Engineer: The target is a STAS domain-containing protein from Gammaproteobacteria: MTVSISQTADFQVFGFSKDLTIFNVHDCLEQLQPVLEKKPEKVLLDLSEIEDIDTAGLQLVWWLVLQLQQQGMAKVTGADNGVVQRLLDIYQFEFPDNLE

The starting antibody Fv, numbered sequentially along its heavy (H:) and light (L:) chains, is: VH: QVQLQQSDAELVKPGASVKISCKASGYNADFYNLHWAKQKPEQGLEWIGYIQLVTGKAKYNEKFKGKATLTADKSSSTAYMQLNSLTSEDSAVYFCKRGSHGHWGQGTTLTVSS VL: DIQMTQSPASLSVSVGETVTITCRASENIGNRVAWYQQKQGKSPQLLVYAASRLKDGVPSRFSGSGSGTQYSLKINSLQSEDFGSYYCQHYFYVPLTFGGGTRLEIK

This is the structural model for those sequences.
Amino acid sequence: MTVSISQTADFQVFGFSKDLTIFNVHDCLEQLQPVLEKKPEKVLLDLSEIEDIDTAGLQLVWWLVLQLQQQGMAKVTGADNGVVQRLLDIYQFEFPDNLE
Amino acid sequence: QVQLQQSDAELVKPGASVKISCKASGYNADFYNLHWAKQKPEQGLEWIGYIQLVTGKAKYNEKFKGKATLTADKSSSTAYMQLNSLTSEDSAVYFCKRGSHGHWGQGTTLTVSS
Amino acid sequence: DIQMTQSPASLSVSVGETVTITCRASENIGNRVAWYQQKQGKSPQLLVYAASRLKDGVPSRFSGSGSGTQYSLKINSLQSEDFGSYYCQHYFYVPLTFGGGTRLEIK
Repeated sequence: MTVSISQTADFQVFGFSKDLTIFNVHDCLEQLQPVLEKKPEKVLLDLSEIEDIDTAGLQLVWWLVLQLQQQGMAKVTGADNGVVQRLLDIYQFEFPDNLE
Repeated sequence: QVQLQQSDAELVKPGASVKISCKASGYNADFYNLHWAKQKPEQGLEWIGYIQLVTGKAKYNEKFKGKATLTADKSSSTAYMQLNSLTSEDSAVYFCKRGSHGHWGQGTTLTVSS
Repeated sequence: DIQMTQSPASLSVSVGETVTITCRASENIGNRVAWYQQKQGKSPQLLVYAASRLKDGVPSRFSGSGSGTQYSLKINSLQSEDFGSYYCQHYFYVPLTFGGGTRLEIK
């Protein structure tokens, strides 16, 4: 399982680990869907355990941030390893309001 | 707008431990990672690591693993850094800062003296 | 780990002069560079981030530039309050590292 779902205080945490690629983004979204339907108000997307990510993985994270920000706060943290940063640099992209 | 208030200067003996605090306040304080840095005049600035205030998760510079332990109190938006097995090489000013390149606390001077 | 090599280590200049401080990264860091000013006995203050973006409230005589592995901080028409130490820092990936610093002194 490459996505973990946890809660601490009033924050919903989505932890992404190992691979987040075209081969599993659909499975990750399926696992997240029941929680997304509850419209959580404060969400943290944690990329700190990612070992491999591709464009599909980046698109999923970005899409989640955009959806979650429509009804609350959503921020990315842990996008601080070379695998993630090199992909972001290729696209000249930064997550808004990063927690790094 | 952002405020980081660090605990007072410490004078401690070699071999002891010390715990330095950094309280974050202001807009969205509990969403930010708090980073720690060490400054000695001859060595400049060194990054120690960070802690996520909300989750309590920390990342460390390998150089400081075993020396520093980062913790957080989620309810008060306060981060702590414990320094173990102190020697004179640990005498420095320690800063917390908000995010990878954000606002800095005022610094906490640690003096390790026999 | 990424090394940041900052130069010069010190510089003695007069008010009104223009100064350029440089940092070289050991690898491409995608413009994830911050520049700080630190006055004696104080904490560092952010001047520039993302290589060239000026923090709100910082005077326009400060500017940052560069890409890839080479980055610079330029201070036009120095004022008396600009003397102190300057540091670059990358934030591309952990561990974060700082340049060795530049002490800017009155001539």

Analyst: Every structure and binding outcome here is computed, not measured.

Engineer: The first mutant is L:F92L. L:Phe92 rests against the target's helical residues Gln85, Arg86 and Asp89. Is predicted binding up, down or flat?

Analyst: Far down, so the starting design remains the baseline. No reliable binding mode emerges. Leucine may cover too little of the helix to hold this version of the interface together.

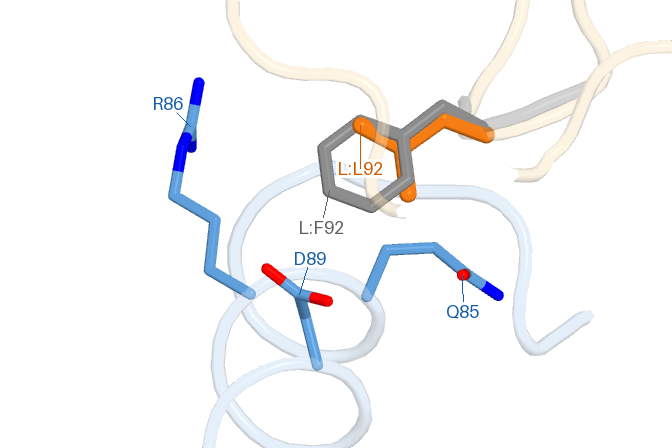
L:F92L is overlaid on the earlier pose near target Gln85, Arg86 and Asp89, with the old side chain gray, the new one orange and the target's residues blue. Here and below, any dashes link polar atoms that lie close in one sampled model; a bond that most other predictions lack is treated as absent in the text.

Engineer: L:Val94 touches target Asp80, and their backbones share a hydrogen bond. Tell me whether L:V94N leaves predicted binding better or worse.

Analyst: Much worse, with no dependable placement. Asparagine could make the same backbone bond, so valine's branched, nonpolar side chain probably helps seat the loop.

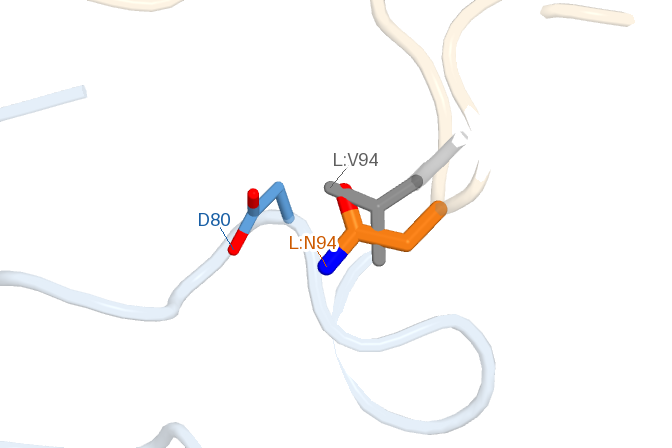
L:V94N is shown with target Asp80.

Engineer: H:Asn33 hydrogen-bonds to target Thr77. Does the H:N33H mutant lose predicted affinity?

Analyst: Yes, it does. Histidine keeps that bond, hydrogen-bonds to the target's Leu99 backbone and touches Leu99 and Glu100, but H:Asp30 leaves target Phe11. The larger ring may shift the loop at a cost its new contacts cannot repay.

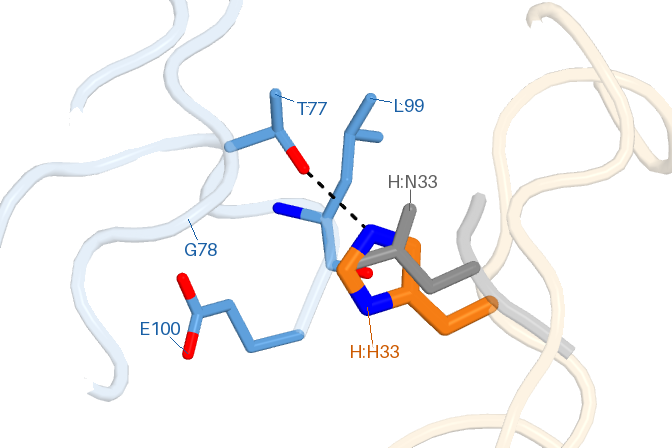
H:N33H appears with target Thr77, Gly78, Leu99 and Glu100.

Engineer: H:Asn28 grazes target Met73, while H:Phe31 nestles among target Phe11, Lys42, Leu44, Met73, Lys75 and Leu99. Do H:N28D and H:F31Y, with L:F92L at the helix, reduce predicted affinity?

Analyst: Yes, sharply, and the complex is uncertain. L:F92L is very damaging alone, so this says little about the other substitutions.

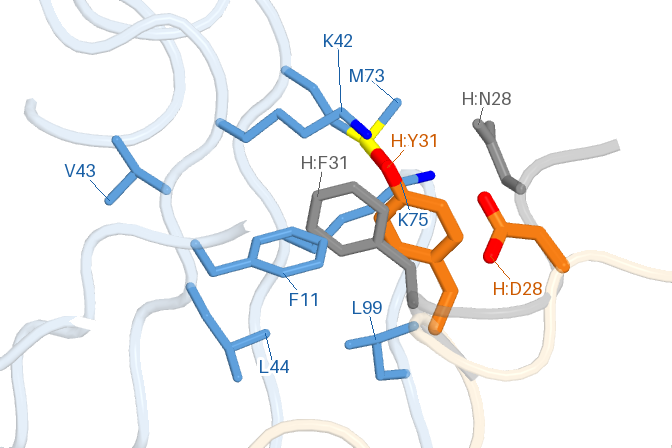
H:F31Y and H:N28D are drawn with target residues including Phe11, Met73 and Leu99.

Engineer: H:Tyr50 lies against target Asp80 and hydrogen-bonds to it. With H:Y50T, H:N33H beside target Thr77 and L:F92Q at the helix, is modelled binding better, worse or the same?

Analyst: Far worse, without a trustworthy pose. Removing two aromatic rings may strip away useful packing, and H:N33H is unfavorable alone, but their shares cannot be separated.

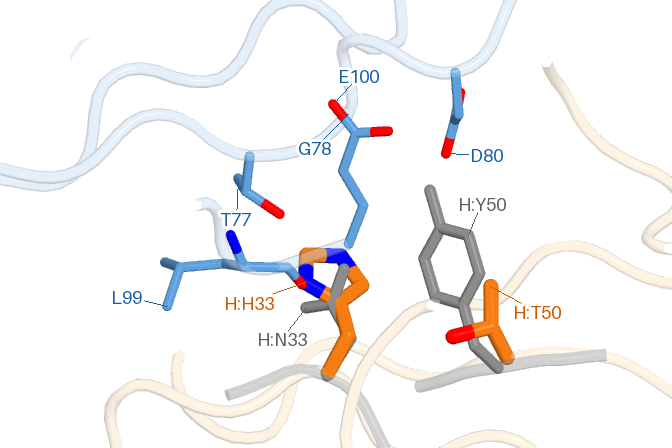
H:N33H and H:Y50T are overlaid on the earlier pose near target Thr77, Asp80 and Leu99.

Engineer: Now H:N33D changes the partner of target Thr77, and L:F92L replaces the ring on the helix. Is predicted binding up, down or flat?

Analyst: Up, and both substitutions enter the baseline. H:Asp33 keeps its bond to target Thr77 and adds one to the Gly78 backbone. L:Leu92 touches target Gln85 and Arg86 but not Asp89. Elsewhere, H:Phe31 reaches target Ala74 and H:Lys74 reaches target Thr8, while H:Tyr50 and H:Lys59 lose polar links to target Asp80.

Since L:F92L alone fares badly, H:N33D accounts for the rescue. Its compact carboxylate is a good hydrogen-bond acceptor and may anchor the loop.

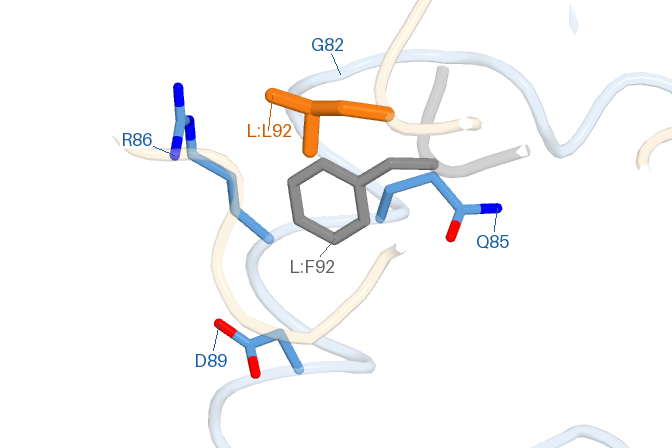
L:F92L is shown with target Gly82, Gln85, Arg86 and Asp89.

Engineer: H:His101, in the third heavy-chain loop, has no lasting contact with the target. Tell me whether H:H101F leaves predicted binding better or worse than the new baseline.

Analyst: Much worse, with no settled binding mode. The contacts do not explain it; the histidine may support loop shape or chain pairing.

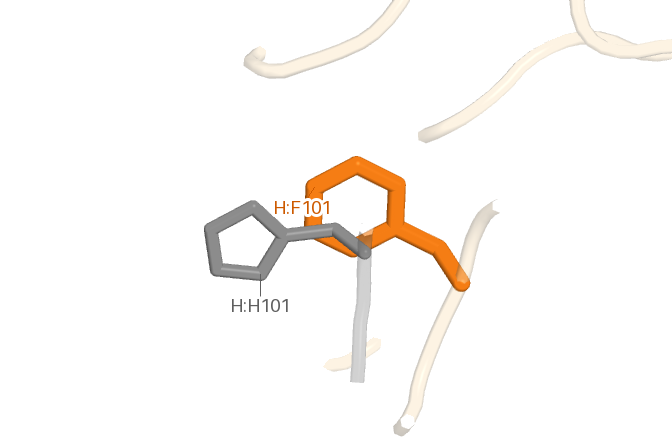
H:H101F is shown with no target residue near enough to draw.

Engineer: H:Asn28 now touches target Met73 and Leu99, and H:Phe31 occupies the patch around target Phe11. Does a mutant combining H:N28D, H:F31Y and the more distant H:H101F lose predicted affinity?

Analyst: Yes, a great deal, and its placement is unreliable. H:H101F could explain that alone, so the other two again cannot be judged.

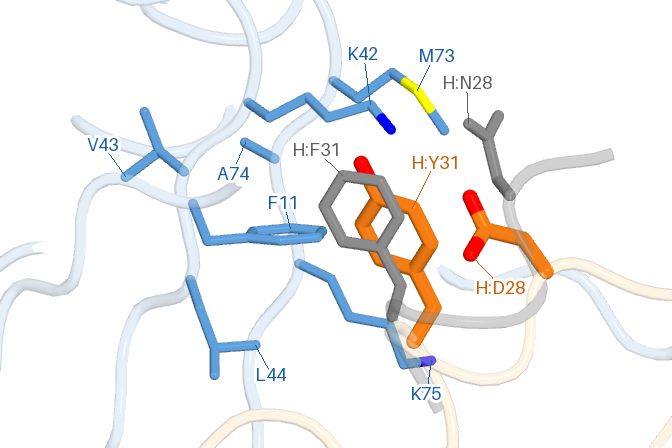
H:F31Y and H:N28D appear with target residues including Phe11, Met73 and Lys75.

Engineer: L:Asn28 has a backbone hydrogen bond with target Arg86. Does L:N28R reduce predicted affinity?

Analyst: No, it raises it, and joins the baseline. The arginine only brushes target Arg86, and H:Asn28 leaves target Met73, so the contacts do not account for the gain. Added positive charge might suit a target that is acidic overall.

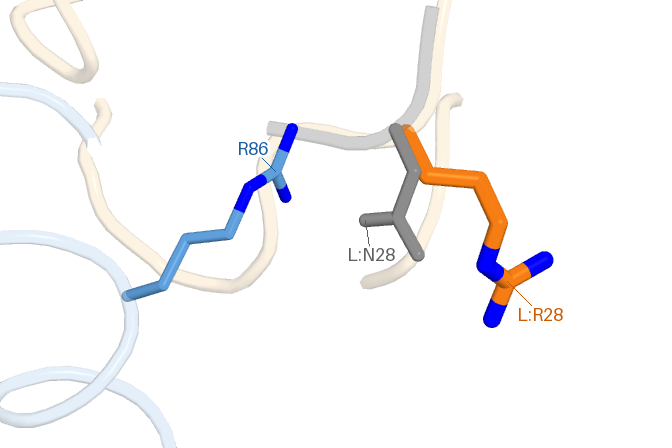
L:N28R is shown with target Arg86.

Engineer: H:Tyr32 touches target Lys75 and Leu99 and hydrogen-bonds to Glu100. L:Arg32 hydrogen-bonds to target Gln85, leans on Gln85 and Asp89, and forms a salt bridge with Glu94. L:Leu92 meets target Gln85 and Arg86. With H:Y32W, L:R32K and L:L92F, is modelled binding better, worse or the same?

Analyst: Better, and all three are carried forward. H:Trp32 stays on target Lys75 and Leu99, L:Lys32 keeps only the bond to target Gln85, and L:Phe92 again reaches target Asp89. H:Asn28 and H:Lys59 gain packing, while H:Asp33 loses its bond to target Gly78. Broader aromatic surfaces may outweigh the lost polar contacts, though no single substitution can take the credit.

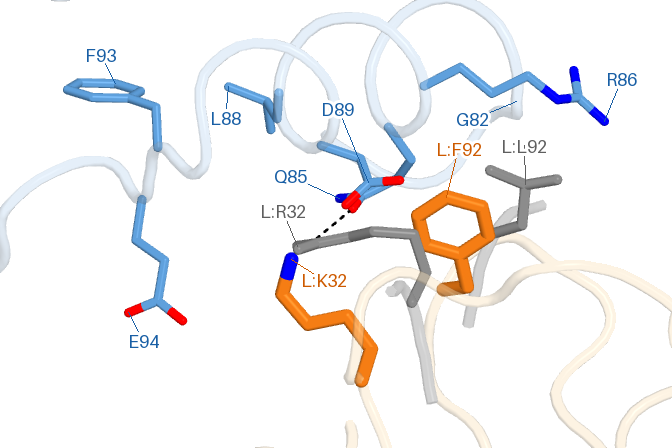
L:L92F and L:R32K appear with target residues including Gln85, Arg86, Asp89 and Glu94.

Engineer: L:Tyr93 lies over target Asn81 and Gly82, and H:Phe31 touches target Phe11, Lys42, Met73, Ala74, Lys75 and Leu99. After H:F31M and L:Y93I, is predicted binding up, down or flat?

Analyst: Down. Methionine retains only target Phe11 and Leu99, isoleucine meets target Gly82 and Gln85, and H:Tyr50 lets go of target Asp80. Neither replacement seems to reproduce a flat ring's fit, though either could drive the loss.

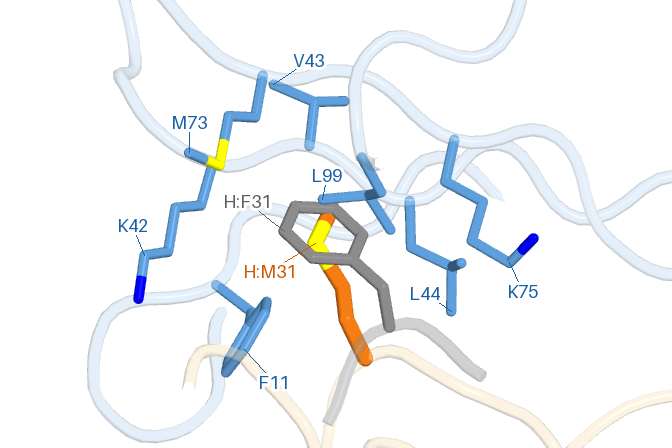
H:F31M is drawn with target residues including Phe11, Lys75 and Leu99.

Engineer: H:Asn28 touches target Met73, H:Gln52 hydrogen-bonds to target Asp46, and L:Tyr93 covers target Asn81 and Gly82. Tell me whether H:N28L, H:Q52Y and L:Y93L leave predicted binding better or worse.

Analyst: Far worse. H:Leu28 keeps target Met73, and L:Leu93 shifts to target Gly82 and Gln85. H:Tyr52 trades target Asp46 for Thr77 and the Gly78 backbone, while H:Asp33 loses its bond to Thr77. The bulky tyrosine may displace that anchor, but its effect is not isolated.

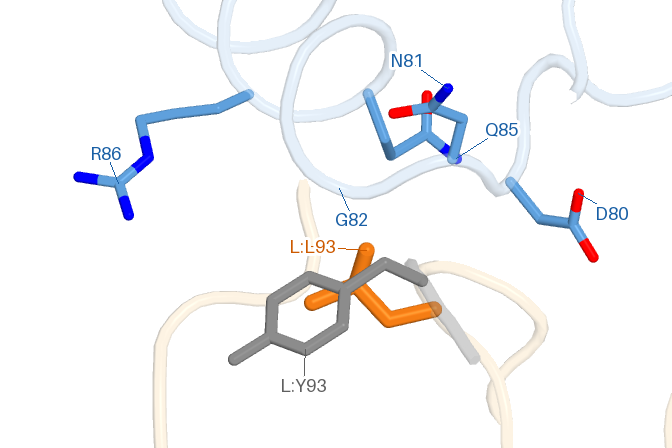
L:Y93L appears with target residues including Asn81, Gly82 and Gln85.

Engineer: H:Val54 touches target Phe11, while L:Phe92 and L:Tyr93 line the helix and the loop before it. Does the mutant with H:V54K, L:F92L and L:Y93E lose predicted affinity?

Analyst: Yes, heavily, and no convincing complex emerges. Charged groups are costly to bury, which may matter at both H:54 and L:93, and the ring at L:92 is gone too.

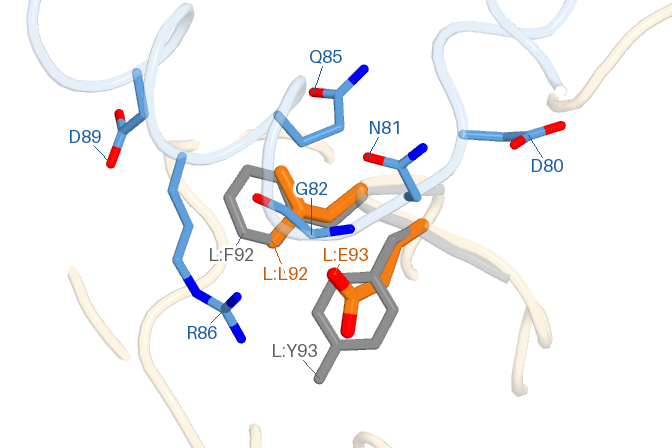
L:F92L and L:Y93E are overlaid on the earlier pose near target Asp80, Asn81, Gly82, Gln85, Arg86 and Asp89.

Engineer: In this baseline, L:Arg28 forms a salt bridge with target Asp89, which L:Phe92 also touches. Do L:R28G and L:F92W reduce predicted affinity?

Analyst: Yes, greatly. Tryptophan meets the same residues as phenylalanine, but glycine makes no stable contact. L:Glu27 also loses its salt bridge to target Arg86, and L:Lys32 its bond to target Gln85. A looser loop, a bulkier ring or both may disrupt this polar network.

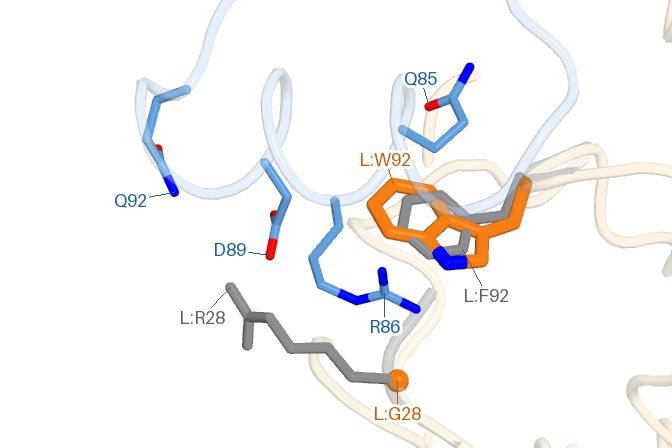
L:F92W and L:R28G are shown with target Gln85, Arg86, Asp89 and Gln92.

Engineer: H:F31V and L:Y93M replace the rings at the target's Phe11 patch and at its Asn81 and Gly82. Is modelled binding better, worse or the same?

Analyst: Much worse. Valine reaches only target Phe11, Lys75 and Leu99, methionine only target Gly82, and H:Tyr27 and H:Lys59 lose packing as well. Thinner coverage is the likely cause, though the two sites again change together.

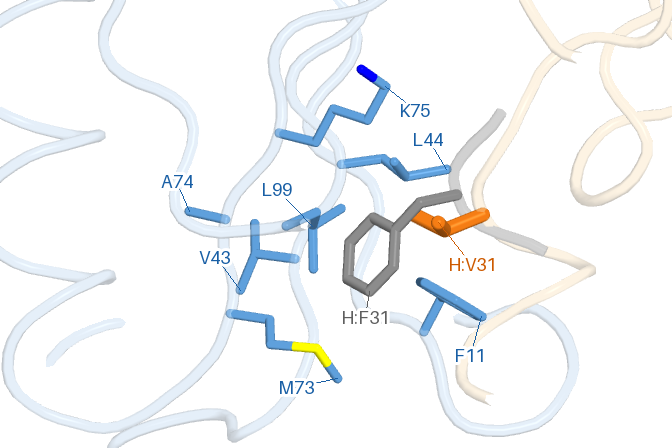
H:F31V is drawn with target residues including Phe11, Met73, Lys75 and Leu99.

Engineer: H:Asp30 touches target Phe11 but sits near the like charge of target Asp10. H:Phe31 fills its patch, and H:Asp33 bonds to target Thr77. After H:D30Y, H:F31Y and H:D33E, is predicted binding up, down or flat?

Analyst: Far down. H:Tyr30 hardly reaches target Phe11, and H:Tyr31 keeps only target Phe11, Met73 and Leu99. H:Glu33 loses the Thr77 bond and approaches target Asp80. Repulsion of the longer acid and a poor fit of the tyrosines could both contribute.

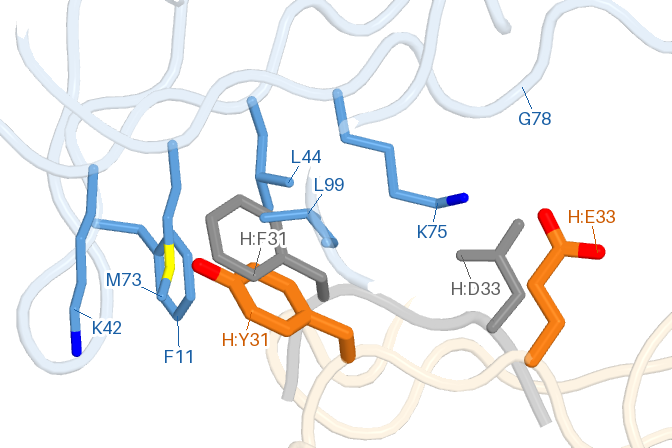
H:F31Y and H:D33E appear with target residues including Phe11, Met73, Gly78 and Leu99.

Engineer: Which design is best overall?

Analyst: The one carrying H:Y32W, H:N33D, L:N28R and L:R32K, with L:Phe92 restored. It is predicted to bind far better than the start: VH: QVQLQQSDAELVKPGASVKISCKASGYNADFWDLHWAKQKPEQGLEWIGYIQLVTGKAKYNEKFKGKATLTADKSSSTAYMQLNSLTSEDSAVYFCKRGSHGHWGQGTTLTVSS VL: DIQMTQSPASLSVSVGETVTITCRASERIGNKVAWYQQKQGKSPQLLVYAASRLKDGVPSRFSGSGSGTQYSLKINSLQSEDFGSYYCQHYFYVPLTFGGGTRLEIK

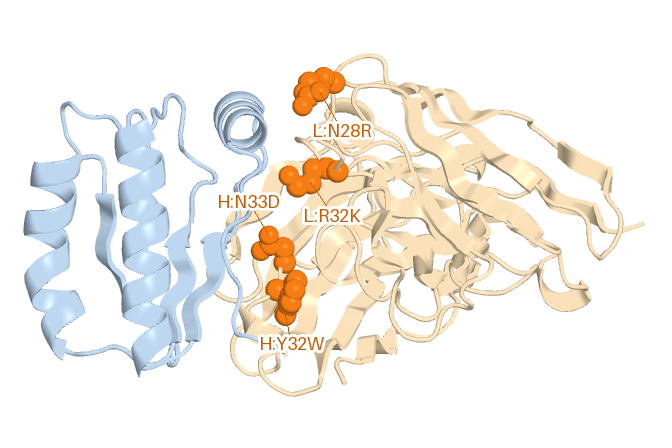
The whole final complex shows the target in pale blue and the binder in pale orange, with side chains that differ from the start as orange spheres.

Engineer: What does this target want from a binder?

Analyst: The predictions favor aromatic packing in two regions. In one, H:Phe31 and H:Trp32 cover the target's patch around Phe11, Met73, Lys75 and Leu99. In the other, L:Phe92 lies on the target's helix at Gln85, Arg86 and Asp89, with L:Tyr93 over its Asn81 and Gly82.

Between them, they favor a short acid at H:33 for target Thr77 and valine at L:94 against target Asp80. H:Tyr50, H:Gln52, H:Lys57 and H:Lys59 offer hydrogen bonds and positive charge to the target's Asp46, Glu49 and Asp80. Along the helix, L:Glu27, L:Arg28 and L:Lys32 pair with target Arg86, Asp89 and Gln85, respectively.

Single substitutions argue against histidine at H:33, asparagine at L:94 and phenylalanine at H:101, even though H:His101 makes no steady contact. Leucine at L:92 is tolerated only in some designs carrying H:Asp33. Less directly, the combined mutants argue against replacing H:Phe31 or L:Tyr93, enlarging H:33 or H:52, putting glycine at L:28, and adding charge at packing positions such as H:54.